The target is a Knr4/Smi1-like domain-containing protein.

Target sequence: MELTNDLYQLLKETNGIEGEYGDFIWSASKIKTENMNMRNIADFKDLYMPFDCLLFFADGGDGDLFGYSILNGIVQRDDIYVWNHENDSRTWVAPSLEIFMEWWKSGKITI

Starting nanobody (both chains are numbered sequentially): EVQLVESGGGLVQAGGSLRLSCVASGIGASLGFMAWYRQPPGNERDWVATIVRRGTSYADSVKGRFTVSRDNAKNTLYLQMNSLEPEDTATYYCWDFAKRIWGQGTLVTVSS

Predicted complex (target, then binder):
Amino acid sequence: MELTNDLYQLLKETNGIEGEYGDFIWSASKIKTENMNMRNIADFKDLYMPFDCLLFFADGGDGDLFGYSILNGIVQRDDIYVWNHENDSRTWVAPSLEIFMEWWKSGKITI
Amino acid sequence: EVQLVESGGGLVQAGGSLRLSCVASGIGASLGFMAWYRQPPGNERDWVATIVRRGTSYADSVKGRFTVSRDNAKNTLYLQMNSLEPEDTATYYCWDFAKRIWGQGTLVTVSS
């Protein structure tokens, strides 16, 4: 599973970013394990649609996860979406990683 | 910080019932995205049940016998276990998917 260039460069420098209540941007190894878990998770049996459409990389702290969209098995766009655990929606939140981090820090992302 | 504390475990005869509790405390505690797991003696931790706002889900081995529920006013998650079998013997843990924290566990022993 390939990372975007922006995310790859961030992970080379910091390998994750902690938020207020734990990891916000996941390390490269956590991205791998968490996405494998979400795709194979029996614990959500019959609760959610498949997660093959997203590559998760960040945690909102409330159970919602942020990710890039996957089309034809790869990330083709820089746009970032949020998966909402309460209603299973997959909604656009930012046009790029840099802007996502800015808007999250400033409180613009309220989904 | 959020803490989870399980209780209600004990020794019960096969065919009996127990209700486990998991009390969540601390700033930001919620029960919106929770699960129960269990660890049989000498084995890995196995998934038992998940409760989210959309609904509930159960492992096949407990479906129809166990019911997960919550009381948001008390910040308490419950696991009602009926028709207990010796293979249900385990330490039972609650898990908060949002905060990514485990409780300390409560031991259930089912005798034949």

Every structure and binding outcome here comes from computation, and none has been measured in an experiment.

## G55L

In the G55L variant, predicted recognition of the target is poorer. Gly55, in the binder's CDR2, only grazes the target's Leu47, and leucine gets no closer. Meanwhile, the binder's Val52 leaves Leu47 for the target's His85. The loop may depend on glycine's small size or backbone freedom, so we keep the starting design.

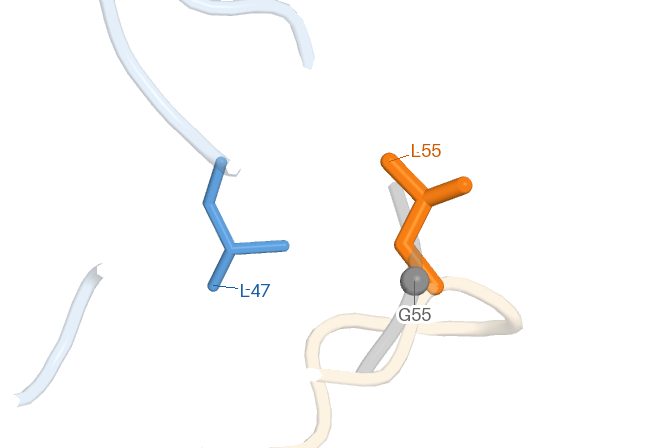
G55L near the target's Leu47, with the old side chain in gray, the new one in orange and target residues in blue. These views use one predicted model apiece and draw its polar contacts as dashes; a bond that most other predictions lack is treated as absent in the text.

## A98S

Once A98S is in the sequence, affinity is expected to be lower. Ala98, in CDR3, rests against the target's Asp62. Serine keeps that contact and adds a hydrogen bond to the Asp62 backbone, so the contacts don't explain the loss. Possibly the bond fails to repay the cost of pulling a hydroxyl out of water.

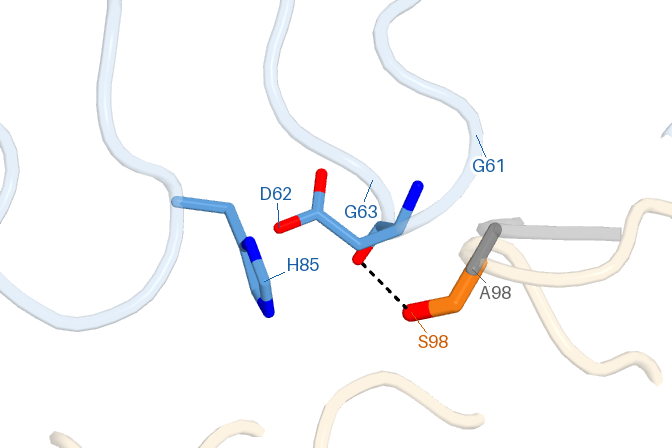
A98S beside the target's Gly61, Asp62, Gly63 and His85.

## F33I

F33I makes predicted binding weaker. Phe33, in CDR1, lies against the target's Phe44, Gly63, Trp83 and His85, a largely aromatic patch. Isoleucine still reaches Phe44 and His85 but loses Gly63 and Trp83. It is hydrophobic too, but a branched chain probably cannot cover this surface as a flat ring does.

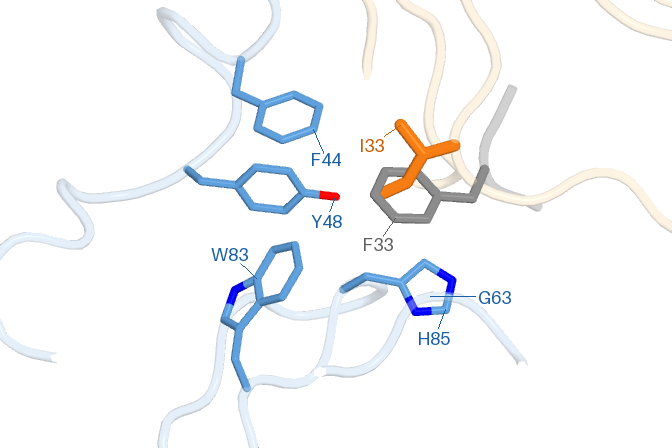
F33I among the target's Phe44, Tyr48, Gly63, Trp83 and His85.

## F33W and G55N

With F33W and G55N together, predicted affinity for the target drops sharply. The variant has no reliable modelled position on the target, so there are no new contacts to read. Tryptophan could crowd the aromatic patch, or asparagine could disturb CDR2, and this pair cannot tell us which matters.

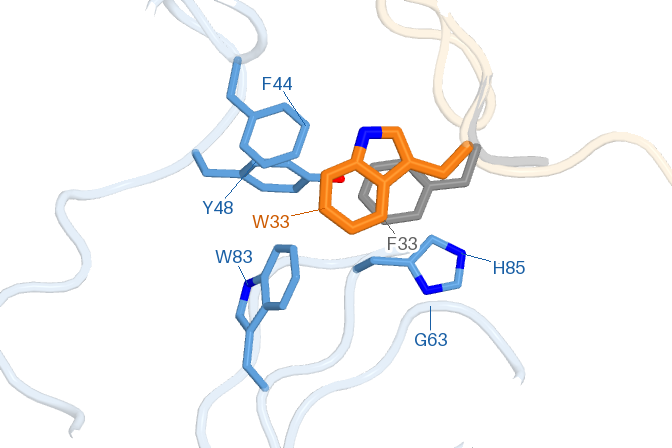
F33W, with the variant laid onto the earlier design's pose, near the target's Phe44, Trp83 and His85.

## R53K and R100K

In the variant with R53K and R100K, predicted recognition of the target is better. In CDR2, Lys53 keeps arginine's packing and salt bridge with the target's Glu86. In CDR3, Arg100 forms salt bridges with the target's Glu34 and Asp59 but also sits near its positively charged Lys30. Lys100 keeps the Asp59 bridge and loses both the Glu34 bridge and the close approach to Lys30.

Relief from that repulsion may explain the gain, though neither mutation is tested alone. Both carry forward into the best design so far.

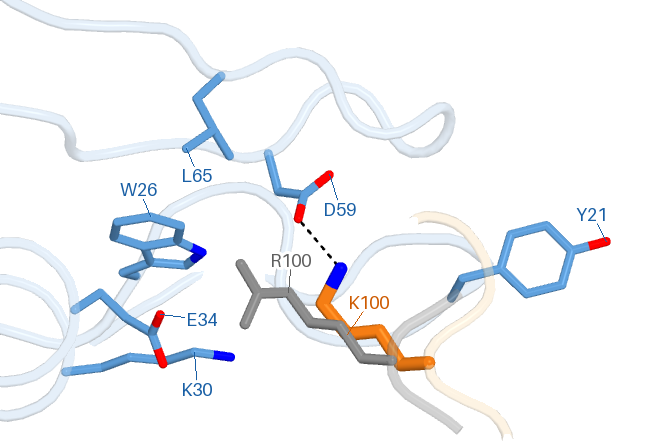
R100K with target residues including Lys30, Glu34 and Asp59.

## F97Y

Once F97Y is added, affinity is predicted to be higher. Phe97, in CDR3, contacts the target's Phe44. Tyrosine preserves this and also packs against the neighboring Asp43 and hydrogen bonds to it. A ring with a polar tip seems well suited to a helix that presents an aromatic and an acidic residue side by side.

The gain comes despite losses elsewhere. The binder's Tyr37 stops packing against Asp43, and its Thr50 and Ser57 give up hydrogen bonds to the target's backbone. F97Y joins the two lysines in the best design so far.

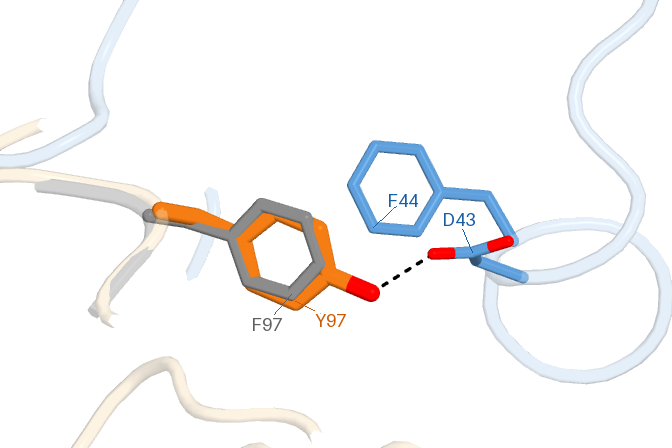
F97Y next to the target's Asp43 and Phe44.

## F33W and R54V

Combining F33W and R54V makes predicted binding much weaker. Trp33 keeps phenylalanine's contacts and adds a hydrogen bond to the target's Tyr48. In the best design so far, CDR2's Arg54 hydrogen bonds to the backbone of the target's Leu47 and Asn87 and lies against Tyr48 and Asp88. The much shorter valine only brushes the target's Glu86 and Asn87.

The binder's Lys53 and Lys100 also lose their salt bridges, and its Ala98 leaves the target's Asp62. Such scattered losses suggest a shifted fit, for which either mutation could be responsible.

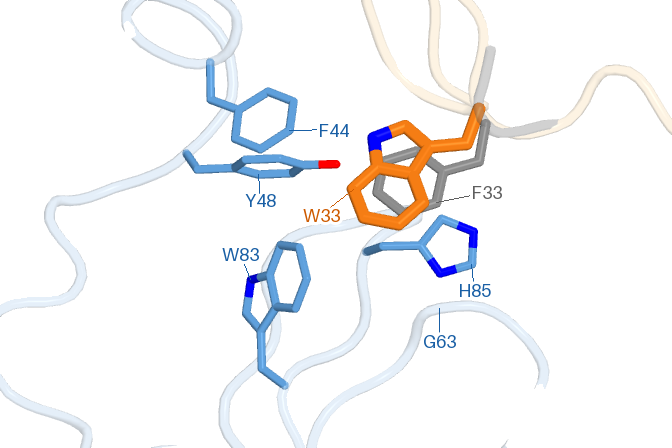
F33W surrounded by the target's Phe44, Tyr48, Gly63, Trp83 and His85.

## S57Y

The S57Y variant's computed affinity for the target falls steeply. Ser57, in CDR2, sits against the target's Leu47, and the far larger tyrosine finds no additional partner. The binder's Arg54 loses its hydrogen bond to the target's Asn87, and its Tyr97 no longer packs against Asp43. The ring may be nudging the binder out of place.

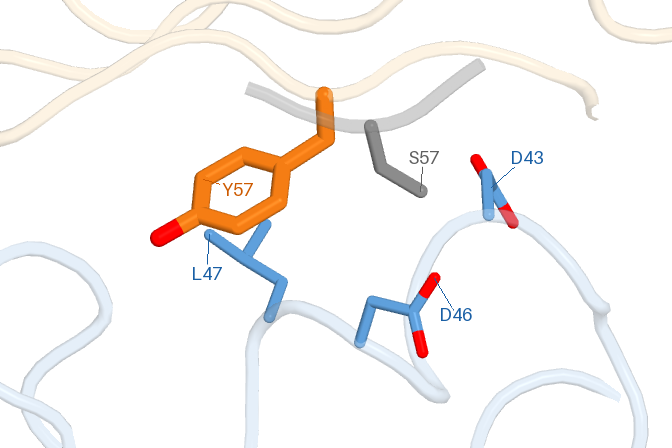
S57Y near the target's Asp43, Asp46 and Leu47.

## T50I

In the T50I variant, predicted recognition of the target is much poorer. Thr50, in CDR2, touches the target's Leu47. Isoleucine reaches Phe44 as well, and the binder's Ser57 gains a hydrogen bond to the target's Asp46, but Tyr97 loses its packing against the target's Asp43. A hydrophobic residue looks like a natural match here, yet the extra bulk may change how the target's helix sits against the binder.

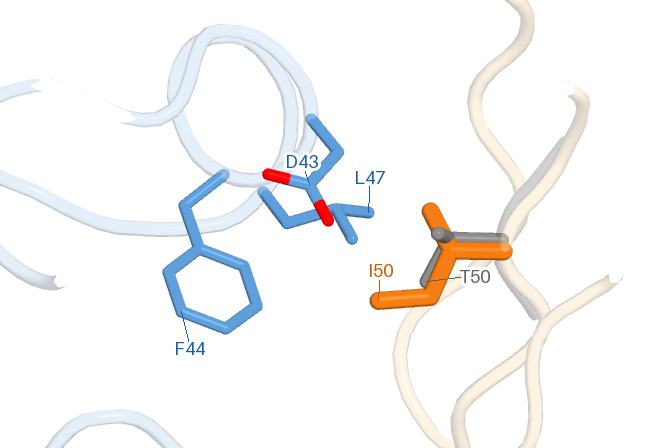
T50I facing the target's Asp43, Phe44 and Leu47.

## R54Y

Once R54Y is in the sequence, expected affinity is about unchanged. Tyrosine gives up arginine's backbone hydrogen bonds and packing, making only glancing contact with the target's Glu86 and Asn87. The binder's framework residue Lys63 gains a salt bridge with the target's Asp46, which might compensate. Arginine's bonds appear dispensable, but with no clear gain, Arg54 stays.

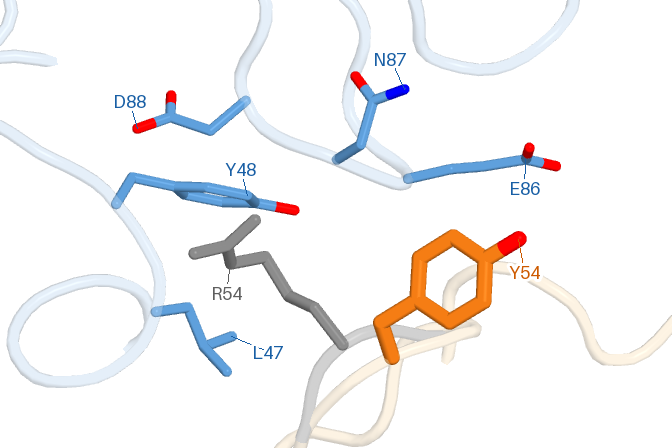
R54Y near the target's Leu47, Tyr48, Glu86, Asn87 and Asp88.

## T50I and G55P

T50I and G55P together make predicted binding far weaker, and the binder cannot be placed on the target with confidence. T50I is already very costly alone. Proline restricts the backbone where glycine leaves it free and could add strain in CDR2, but its share of the loss is unknown.

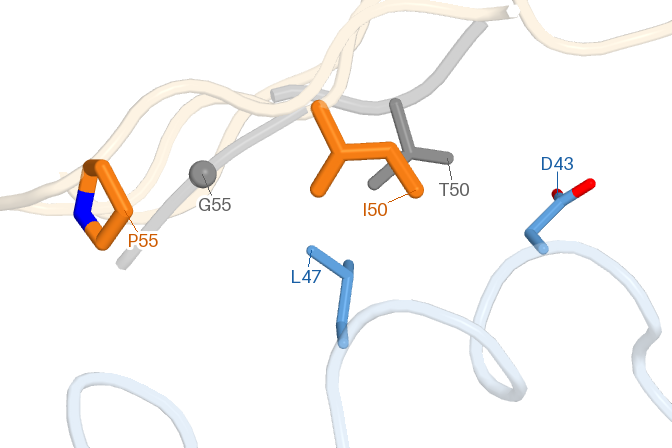
T50I and G55P with the target's Asp43 and Leu47.

## G55H

The G55H variant's predicted affinity for the target decreases. Like glycine, histidine hardly meets the target's Leu47. The binder's Val52 moves from Leu47 to His85, just as with G55L, and its Arg54 loses both the hydrogen bond to Leu47 and the contact with the target's Tyr48. Since two quite different side chains cause the same Val52 shift, glycine probably helps set the loop's shape.

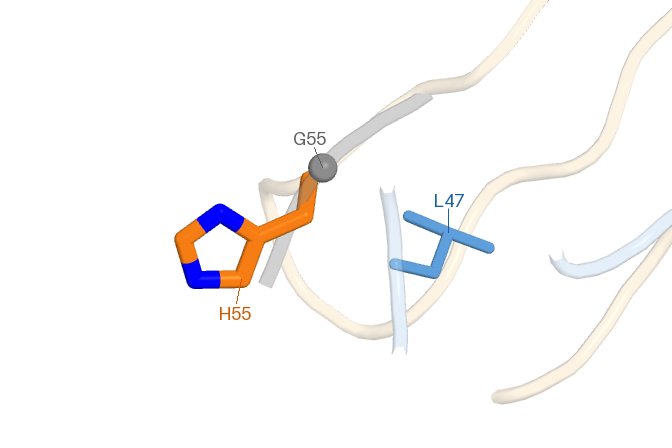
G55H close to the target's Leu47.

## T50N and G55Y

In the variant with T50N and G55Y, predicted recognition of the target is far poorer, and no dependable model of the complex emerges. Asparagine puts a polar amide where threonine meets the target's hydrophobic Leu47, while tyrosine replaces the loop's glycine with a large ring. Either could upset CDR2, and their effects cannot be separated.

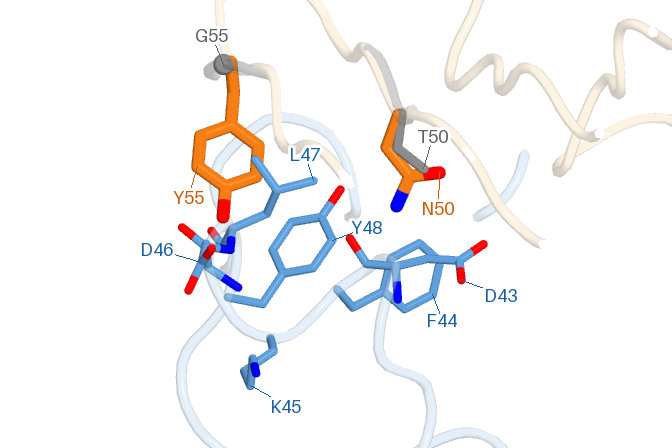
G55Y and T50N, with the variant laid onto the earlier design's pose, beside the target's stretch from Asp43 to Tyr48.

## Y97P

Once Y97P is in the sequence, affinity is expected to be much lower. The binding arrangement becomes too uncertain to assign contacts. Proline has neither the aromatic ring that meets the target's Phe44 nor the hydroxyl that bonds to Asp43, and it may also distort CDR3.

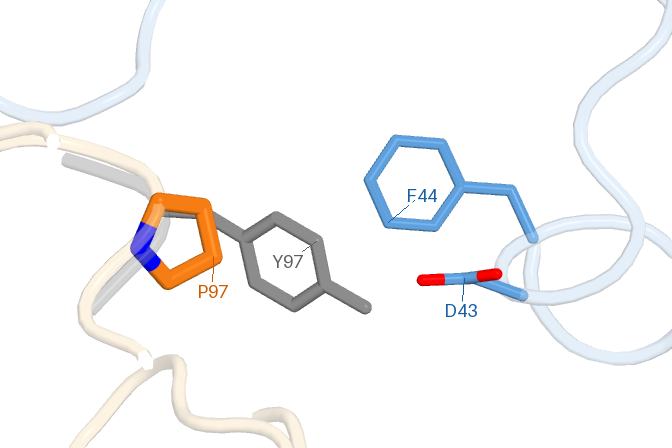
Y97P, with the variant laid onto the earlier design's pose, by the target's Asp43 and Phe44.

## R54V

R54V alone makes predicted binding weaker. Valine rests against the target's Glu86 and Asn87 but cannot form arginine's side-chain hydrogen bonds. Tyrosine loses those bonds without penalty, so the likelier problem is next door, where the binder's Lys53 loses its salt bridge to the target's Glu86. The binder's Lys63 gains one to the target's Asp46, apparently too little to make up for it.

The drop is smaller than with F33W and R54V together, suggesting that tryptophan adds a cost of its own in that pair.

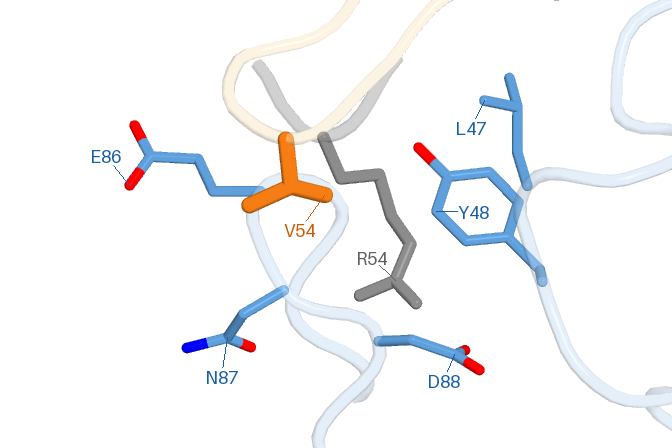
R54V alongside the target's Leu47, Tyr48, Glu86, Asn87 and Asp88.

## T50L

The T50L variant's predicted affinity for the target decreases greatly. Like isoleucine, leucine extends threonine's contact with the target's Leu47 to Phe44, and again the binder's Tyr97 stops packing against the target's Asp43. The binder's Val52 and Arg54 also lose packing against the target's Leu47 and Tyr48, respectively. New polar contacts from the binder's Ser57 and Lys63 to the target's Asp46 do not offset this. Position 50 seems to have little room for a larger hydrophobic group.

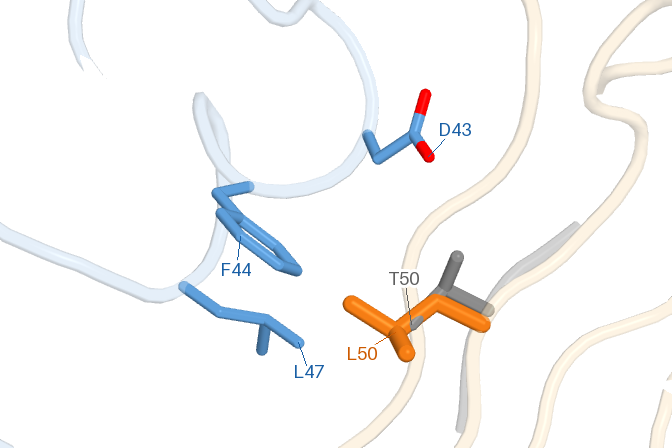
T50L facing the target's Asp43, Phe44 and Leu47.

## R54F

In the R54F variant, predicted recognition of the target is essentially intact. Phenylalanine trades arginine's hydrogen bonds for packing against the target's Leu47, Tyr48, Glu86 and Asn87, and the binder's Lys53 keeps its salt bridge. The trade appears even, so the best design so far retains arginine.

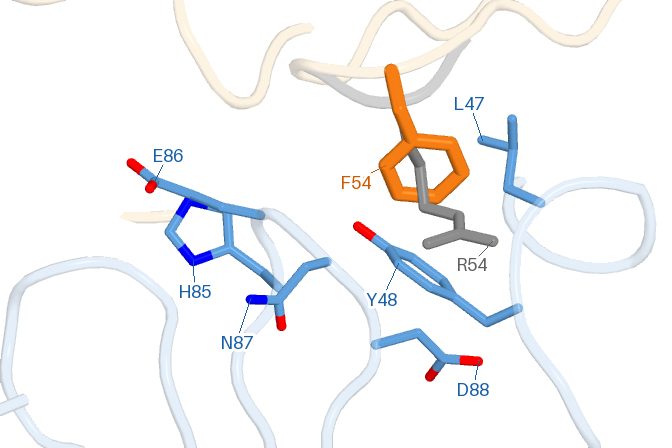
R54F among the target's Leu47, Tyr48, His85, Glu86, Asn87 and Asp88.

## R54H

Once R54H is in the sequence, predicted affinity is roughly the same. Histidine loses arginine's contacts and just skims the target's Glu86, while the binder's Phe33 picks up the target's Tyr48. As with tyrosine and phenylalanine, the Lys53 salt bridge survives, which may matter more than what position 54 itself touches. The mutation is not carried forward.

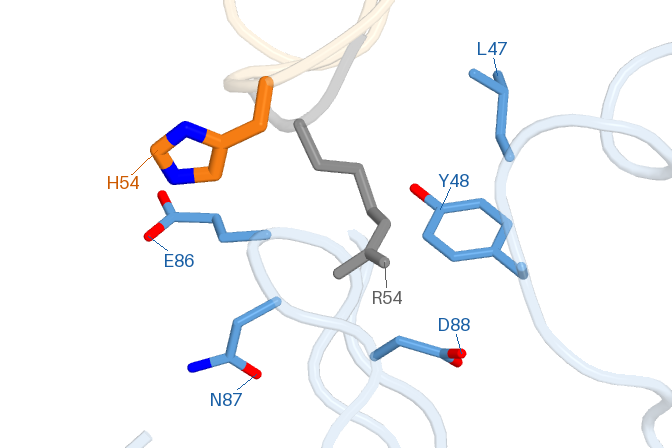
R54H near the target's Leu47, Tyr48, Glu86, Asn87 and Asp88.

## What this target wants

The best design overall carries R53K, F97Y and R100K. It is predicted to bind far better than the starting nanobody, and its interface is modelled with confidence.

Final sequence: EVQLVESGGGLVQAGGSLRLSCVASGIGASLGFMAWYRQPPGNERDWVATIVKRGTSYADSVKGRFTVSRDNAKNTLYLQMNSLEPEDTATYYCWDYAKKIWGQGTLVTVSS

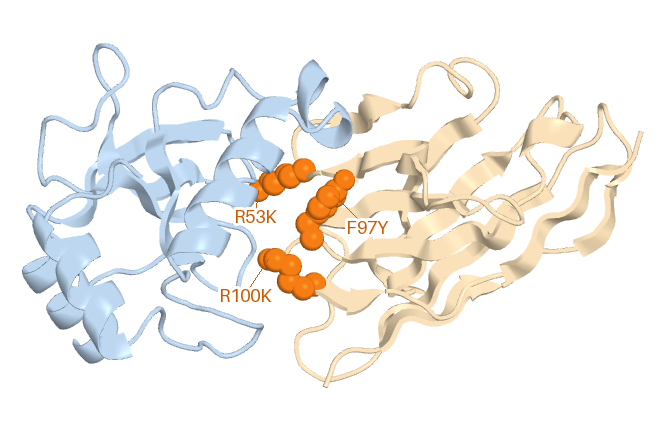
The final complex, with the target in pale blue, the binder in pale orange and the side chains that differ from the start as orange spheres.

The predictions favor two aromatic anchors on the binder. Phenylalanine at 33 covers the target's Phe44, Gly63, Trp83 and His85, while tyrosine at 97 meets Phe44 and hydrogen bonds to Asp43. The framework's Tyr37 and Trp47, never varied here, also contact the target's helix around Asp43.

Toward the target's acidic Glu86 and Asp59, the predictions favor lysines at binder positions 53 and 100, tested only as a pair. Around the target's Leu47, they favor a compact CDR2 that keeps Thr50, Gly55 and Ser57. Position 54 is more forgiving, with arginine, tyrosine, phenylalanine and histidine faring about equally.

The changes to avoid, by these predictions, are added bulk at 50 or 57, replacement of Gly55, isoleucine and probably tryptophan at 33, valine at 54, proline at 97 and serine for Ala98. Several of these add a contact and still lower predicted affinity, so a new interaction is best judged together with what it displaces.